Q: The target is a BrnT family toxin from Acidobacteriota: MDNSNFDWDDANILHLAEHQVSPEEAEEVVLGDPMELQFAKSAQGEDRWEYLGETVPGRFLLVVISMRGEKVRVVTAYEPIRRLKLIYLRFRQETNERF

The starting nanobody is: QVQLQESGGGLVQAGGSLRLSCAASGSIFLVFMMGWYRQAPGKEREFVAGIRFLGSTNYADSVKGRFTISRDNAKNTVYLQMNSLKPEDTAVYYCAVISLSYFSGGRITVSNVLYWGQGTQVTVSS

Here is the predicted structure of the unmutated complex.
Amino acid sequence: MDNSNFDWDDANILHLAEHQVSPEEAEEVVLGDPMELQFAKSAQGEDRWEYLGETVPGRFLLVVISMRGEKVRVVTAYEPIRRLKLIYLRFRQETNERF
Amino acid sequence: QVQLQESGGGLVQAGGSLRLSCAASGSIFLVFMMGWYRQAPGKEREFVAGIRFLGSTNYADSVKGRFTISRDNAKNTVYLQMNSLKPEDTAVYYCAVISLSYFSGGRITVSNVLYWGQGTQVTVSS
């Protein structure tokens, strides 16, 4: 992975692979003006953001990030349940209609 | 170490224009809404305008039609073009990194700000 804006190492690459998600897919979602679903802190106080969005080909993902210095760290990513896809589609329809 | 550097403030006559700039470091420019707040003397800091990486914008009602937010992604810079300035626009203007979550509600307040700039003074004389 050669995107200097993201913090990739073997740990998070392998973790995403368990969900059949590549680093490139997660980056496409984060950089594609995703819907920010929720902000939260981990048990250790680390800030985390949950995003819903689509890869360039249209694969729908939930991506969780944290910030490590000036870089984005993808904590996890996976295909979410259908209810979240419906919320996302409604959000996009409302955003388009609002101009 | 997120850094936001504002510029472009100053003194201007009522009816005039100013353009503020905010250069951002790191990946925050790509991920979060970037925008401006202002704080007039004796008042609370309030949202003015915000822009996302792909260009969607939000404006406070008090500035709609007069202010335009824009961005240059190659320079990691956000601009606020302020036209038809009024004395009540006099304030310190702060660049900000903004997190706006679907489940946290719809109003953009100071609680949505992750990082603040140092501020730049805008003074509009009558």

A: All structures and binding outcomes here come from computation, not from measurement.

Q: Numbering each chain sequentially, what does L30V+L54P+Y102F+F103D do to the nanobody?

A: Predicted binding is greatly reduced, and no reliable pose emerges. In the starting design, CDR3 residues Tyr102 and Phe103 pair backbones with the target's Glu36 and Leu37, and both lie against Leu37. Aspartate may suit that greasy spot poorly, but four simultaneous changes obscure the cause.

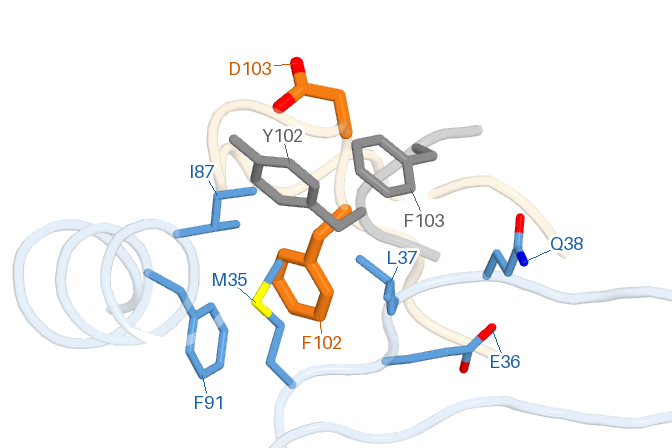
Y102F and F103D near target Glu36, Leu37 and Phe91, with old side chains gray, new ones orange and target residues blue. These views use one predicted model apiece and draw its polar contacts as dashes; only those that persist from model to model count as bonds in the text.

Q: What about F32N, in CDR1?

A: Predicted binding is reduced. The binder's Phe32 rests against target Trp49, whereas the small, polar asparagine only grazes it. Losing that aromatic packing is the likely cost.

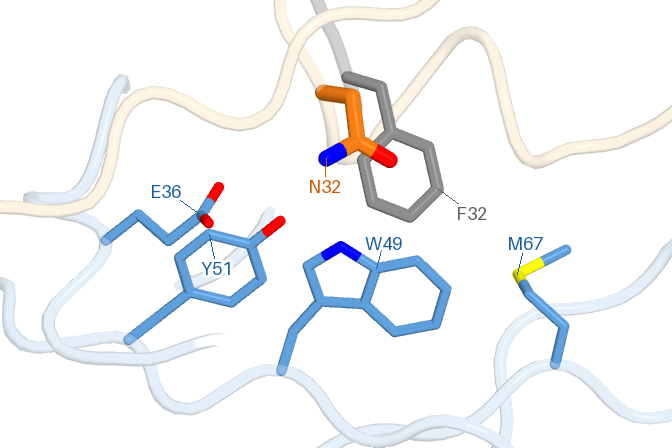
F32N with target Glu36, Trp49, Tyr51 and Met67.

Q: And S56R+Y102F+I108L?

A: Predicted binding is improved, making this the current lead. In CDR2, Ser56 hardly reaches target Asp33, but arginine forms a salt bridge with it and touches Thr95. Phe102 keeps the tyrosine's contacts with target Met35, Leu37, Ile87 and Phe91, adding a backbone hydrogen bond to Leu37. Position 108 makes no lasting contact. Either gain could matter.

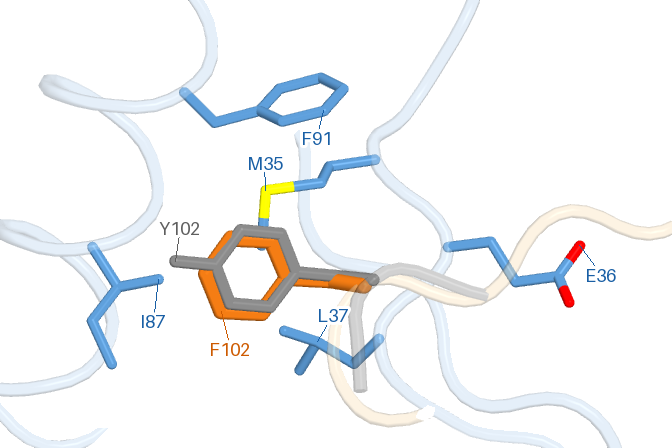
Y102F among target Met35, Leu37, Ile87 and Phe91.

Q: How does F53R fare on that lead?

A: It improves predicted binding and is carried forward. Phenylalanine at this CDR2 position simply leans on target Leu31. Arginine keeps that contact and hydrogen-bonds to Leu31's backbone, while the binder's backbone at 53 and 54 now bonds to Asp33. The added polar contacts probably explain the gain.

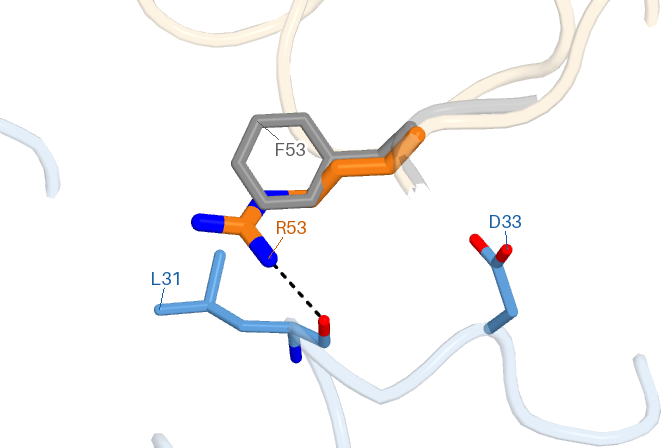
F53R beside target Leu31 and Asp33.

Q: What comes of L30V+L100D+S101N+F103Y?

A: Predicted binding is sharply reduced. The binder's Ser101 hydrogen-bonds to target Glu36 and the backbone of Phe39; asparagine makes neither bond. Tyr103 also loses the backbone pairing with target Leu37, so CDR3 seems to loosen from this strand.

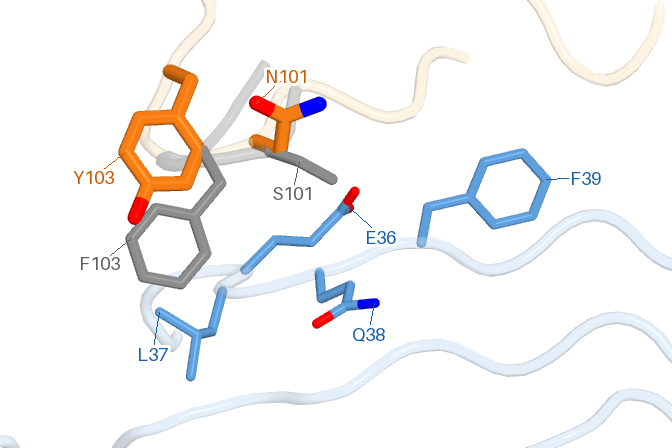
S101N and F103Y along target Glu36 to Phe39.

Q: And L100P+S101T+F102R?

A: Again predicted binding is greatly reduced. The pose shifts, Thr101 lacks the serine's hydrogen bonds, and Arg102 gives up target Met35, Ile87 and Phe91. A charge is plausibly unwelcome in that hydrophobic patch, though it is only one of three changes.

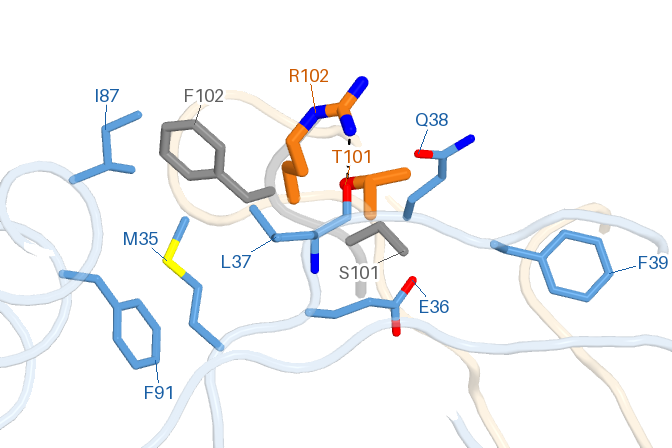
F102R and S101T near target Met35, Glu36, Leu37 and Phe91.

Q: What happens with L30V+R52G+L100M+F102H?

A: Predicted binding is heavily reduced, with no dependable pose to inspect. In the lead, Arg52 and Leu100 only brush the target, while Phe102 is well packed. The more polar histidine is therefore a suspect.

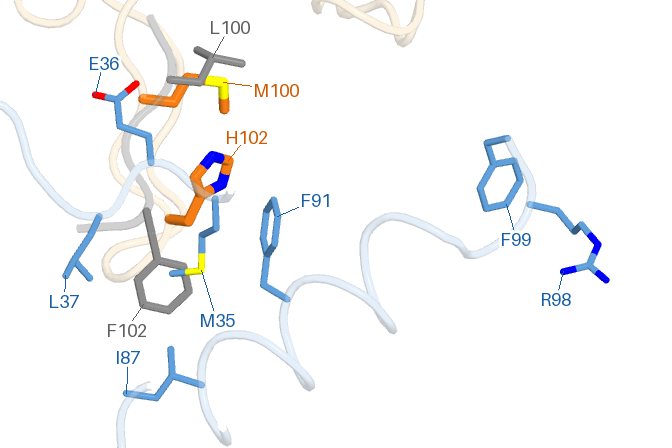
F102H and L100M with target Met35, Glu36, Ile87 and Phe91.

Q: What does S27A do in CDR1?

A: It reduces predicted binding. Ser27 hydrogen-bonds to the backbones of target Asn5 and Glu70, while alanine, lacking a hydroxyl, just touches Asn5. The backbone pairing with Glu70 goes too, as do two CDR2 bonds to target Asp33, and these losses may add up.

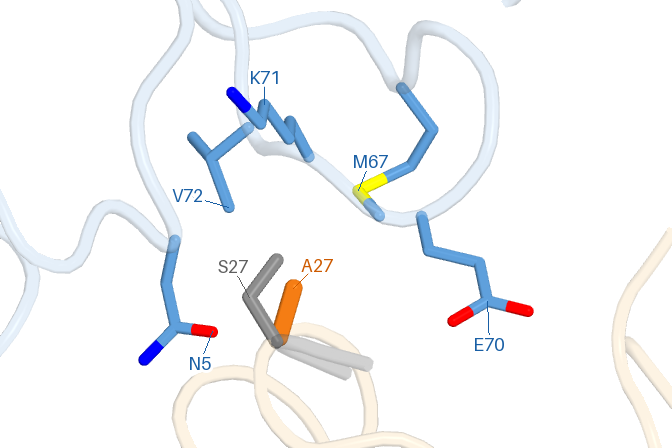
S27A near target Asn5 and Glu70.

Q: How about N58T+F103R+L114W?

A: Predicted binding is reduced by a wide margin, which the contacts do not explain. Arg103 keeps the phenylalanine's contacts and adds a hydrogen bond to target Gln38. Trp114 retains target Trp49 and gains Phe39 and Asp47. Position 58 has no stable contact either way.

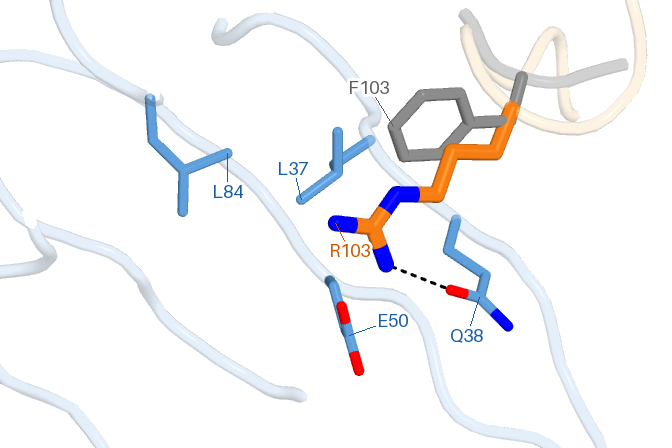
F103R with target Leu37, Gln38, Glu50 and Leu84.

Q: And G26A+S27G+S99R?

A: The result is reduced predicted binding. Gly27 keeps only the backbone pairing with target Glu70. In CDR3, Arg99 trades the serine's hydrogen bonds to target Glu36 and Trp49 for a salt bridge with Glu36, and the binder's Ser101 loses its bond to that glutamate. The new charge pair apparently does not compensate.

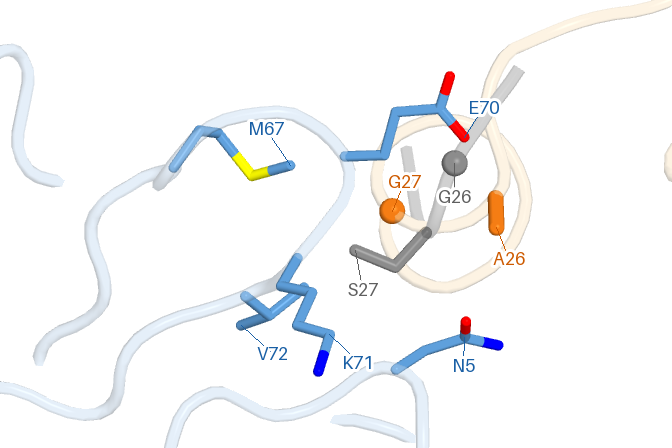
S27G and G26A near target Asn5 and Glu70.

Q: What is the effect of L54G+L100F+F103G?

A: Predicted binding is strongly reduced. Gly54 loses the leucine's packing against target Gly32 and Asp33, and Gly103 lets go of Leu37 and Gln38. Phe100 gains a backbone bond to target Glu36, but the glycines remove surface and probably make both loops floppier.

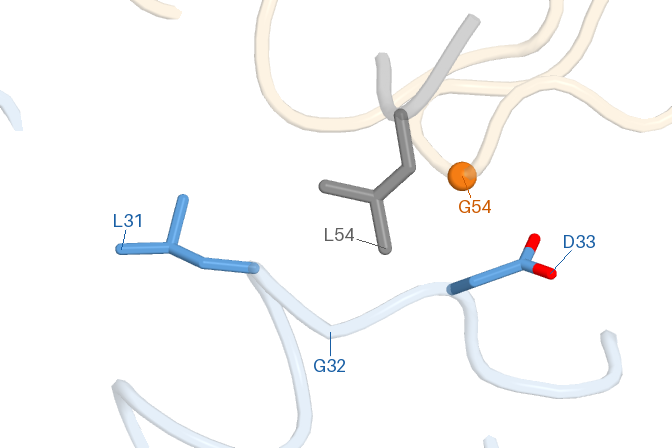
L54G beside target Leu31, Gly32 and Asp33.

Q: What about L100F alone?

A: Predicted binding is greatly reduced. Both residues only skim target Glu36, but the neighbouring binder Ser101 loses its hydrogen bond to Glu36 and its packing there and on Gln38. In this lead, the ring seems to disturb the loop.

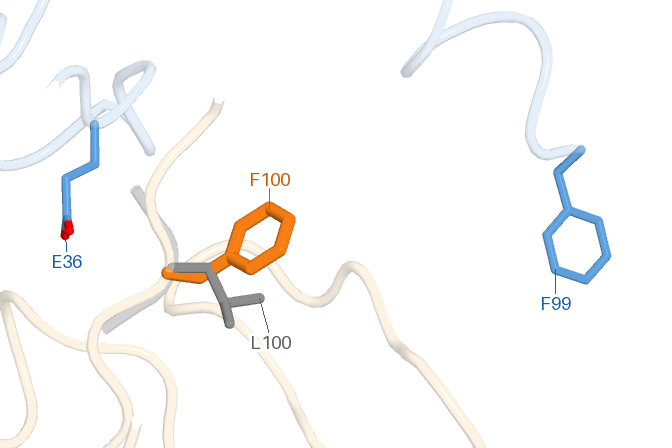
L100F with target Glu36 and Phe99.

Q: And S101T alone?

A: This also leaves predicted binding much reduced. Threonine retains a hydroxyl, yet loses the bonds to target Glu36 and the Phe39 backbone. Together with the asparagine design, this suggests a tight site with little room beyond serine.

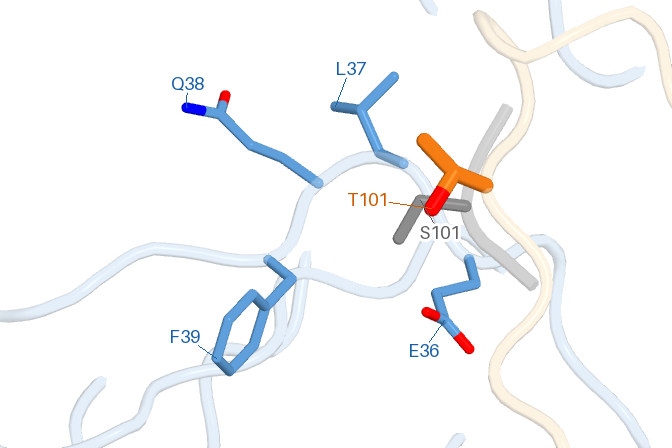
S101T along target Glu36 to Phe39.

Q: How does S27D+L54H+S101D+F102Y turn out?

A: Predicted binding is severely reduced, and the model finds no convincing pose. The aspartates replace serines that bond to target Glu70 and Glu36, so charge repulsion is plausible, though neither change is tested separately.

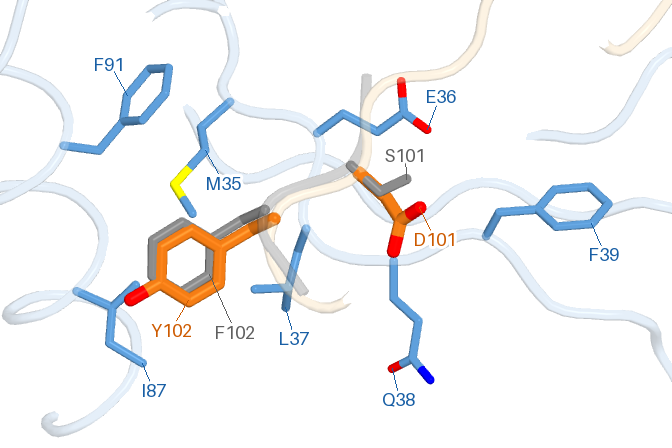
F102Y and S101D near target Glu36, Leu37 and Phe91.

Q: What does S27A+I28A+S99Y+L100F give?

A: Predicted binding is improved, and all four changes enter the current lead. Where Ser99 bonds to target Glu36 and Trp49, tyrosine lies against Glu36, Gln38, Phe39, Trp49 and Tyr51 and hydrogen-bonds to the backbones of Leu37, Gln38 and Glu50. Phe100 now bonds to Glu36 through its backbone. Ala27 keeps the backbone pairing with target Glu70, while Ala28 barely reaches Met67. S27A and L100F each hurt alone, so context evidently matters.

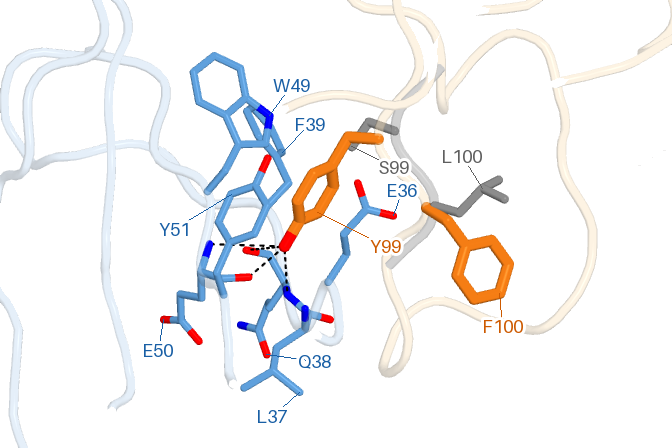
S99Y and L100F with target Glu36, Gln38, Phe39, Trp49 and Tyr51.

Q: What follows from Y99V?

A: Predicted binding is reduced. Valine still touches target Phe39 and Trp49 but loses the other contacts, including every hydrogen bond. This supports a real contribution from tyrosine's long ring and hydroxyl.

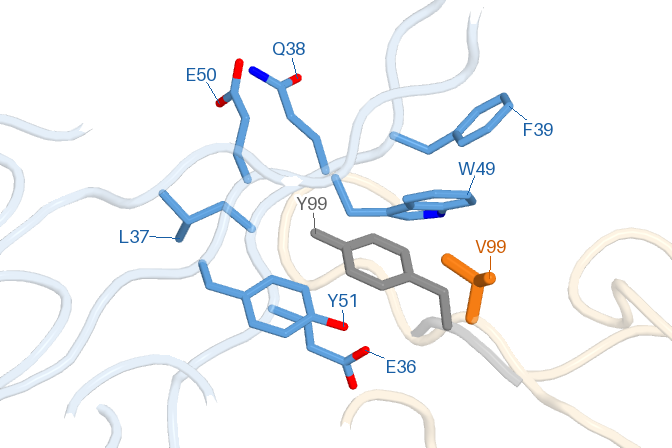
Y99V with target Gln38, Phe39, Trp49 and Tyr51.

Q: And F32L+L54P+R56E?

A: Predicted binding is drastically reduced, with no trustworthy pose. Glu56 puts a negative charge where arginine pairs with target Asp33. Proline could also distort CDR2, and leucine removes the ring lying on target Trp49 and Met67, so the cause remains open.

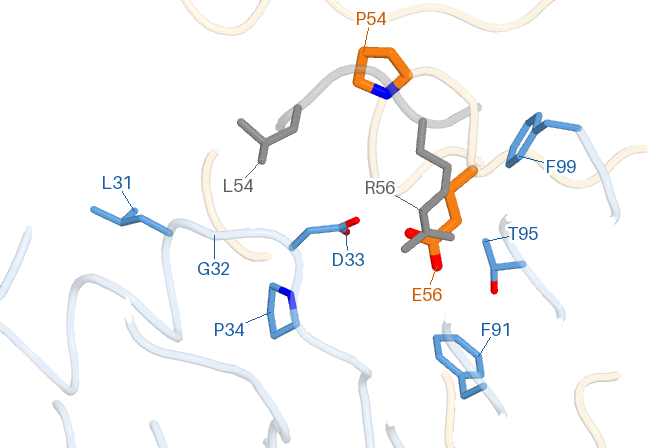
R56E and L54P near target Gly32, Asp33 and Thr95.

Q: What about R52I+F100Q+F102S+Y115P?

A: There is a large reduction in predicted binding. Ile52 cannot keep the salt bridge that Arg52 makes with target Glu36 in this lead, and Gln100 loses the backbone bond there. Ser102 scarcely meets the hydrophobic patch, and the binder's Leu114, next to the new proline, leaves target Trp49. Any of these could contribute.

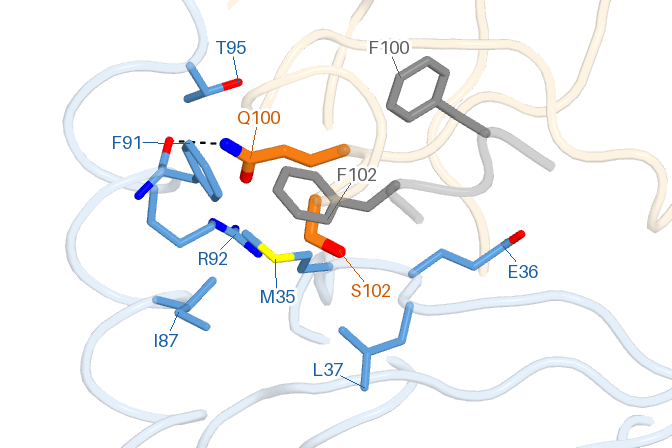
F102S and F100Q near target Met35, Glu36, Leu37 and Ile87.

Q: And going back with F100L?

A: Predicted binding is essentially unchanged, so the lead keeps Phe100. Leucine packs less against target Glu36 but preserves the backbone bond, suggesting that the ring matters little in this setting.

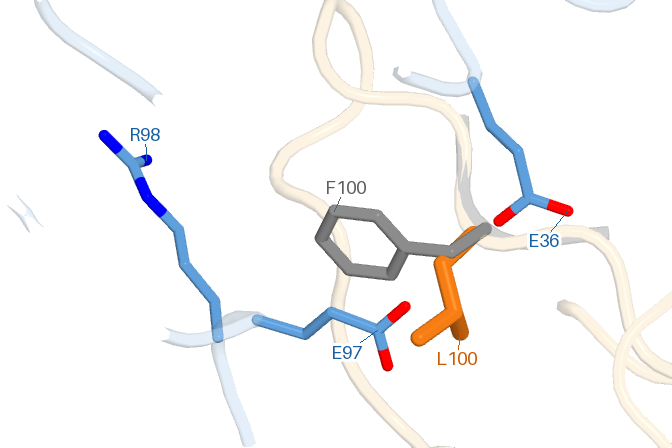
F100L with target Glu36, Glu97 and Arg98.

Q: Which design is best overall?

A: The one carrying S27A+I28A+F53R+S56R+S99Y+L100F+Y102F+I108L, whose predicted binding is greatly improved over the start, with a confidently modelled interface.

Its sequence is: QVQLQESGGGLVQAGGSLRLSCAASGAAFLVFMMGWYRQAPGKEREFVAGIRRLGRTNYADSVKGRFTISRDNAKNTVYLQMNSLKPEDTAVYYCAVIYFSFFSGGRLTVSNVLYWGQGTQVTVSS

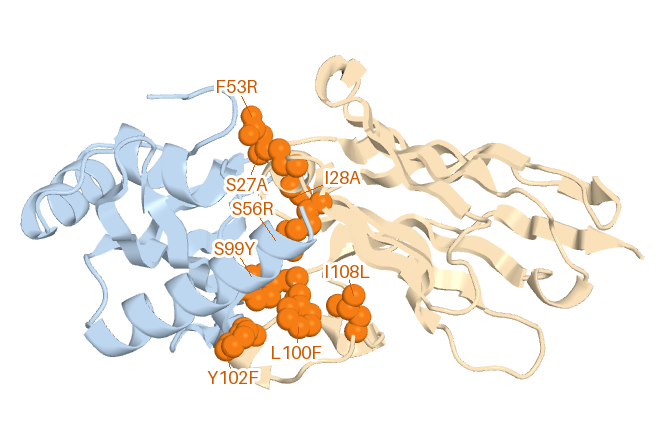
The final complex, with the target pale blue, the binder pale orange and side chains that differ from the start as orange spheres.

Q: What does this target want from a binder?

A: The predictions favor a CDR3 that pairs its backbone with the target strand at Glu36 and Leu37. They favor tyrosine at binder position 99, reaching target Phe39, Trp49 and Tyr51, and a small serine at 101, although that serine's contacts are clearest in the earlier leads. Aromatic rings suit 102 and 103, against the hydrophobic surface of target Met35, Leu37, Leu84 and Ile87. Position 100 takes leucine or phenylalanine in the final setting.

Around that core, they favor binder Phe32 on target Trp49, and arginines in CDR2: 53 at the target's Leu31 backbone and, less directly supported, 56 at Asp33 and 52 at Glu36.

They disfavor enlarging 101 or shrinking 32 and Tyr99. Small or charged residues at 102 and 103, prolines in the loops and acids facing the target's acids also look risky, though that evidence comes only from combined changes.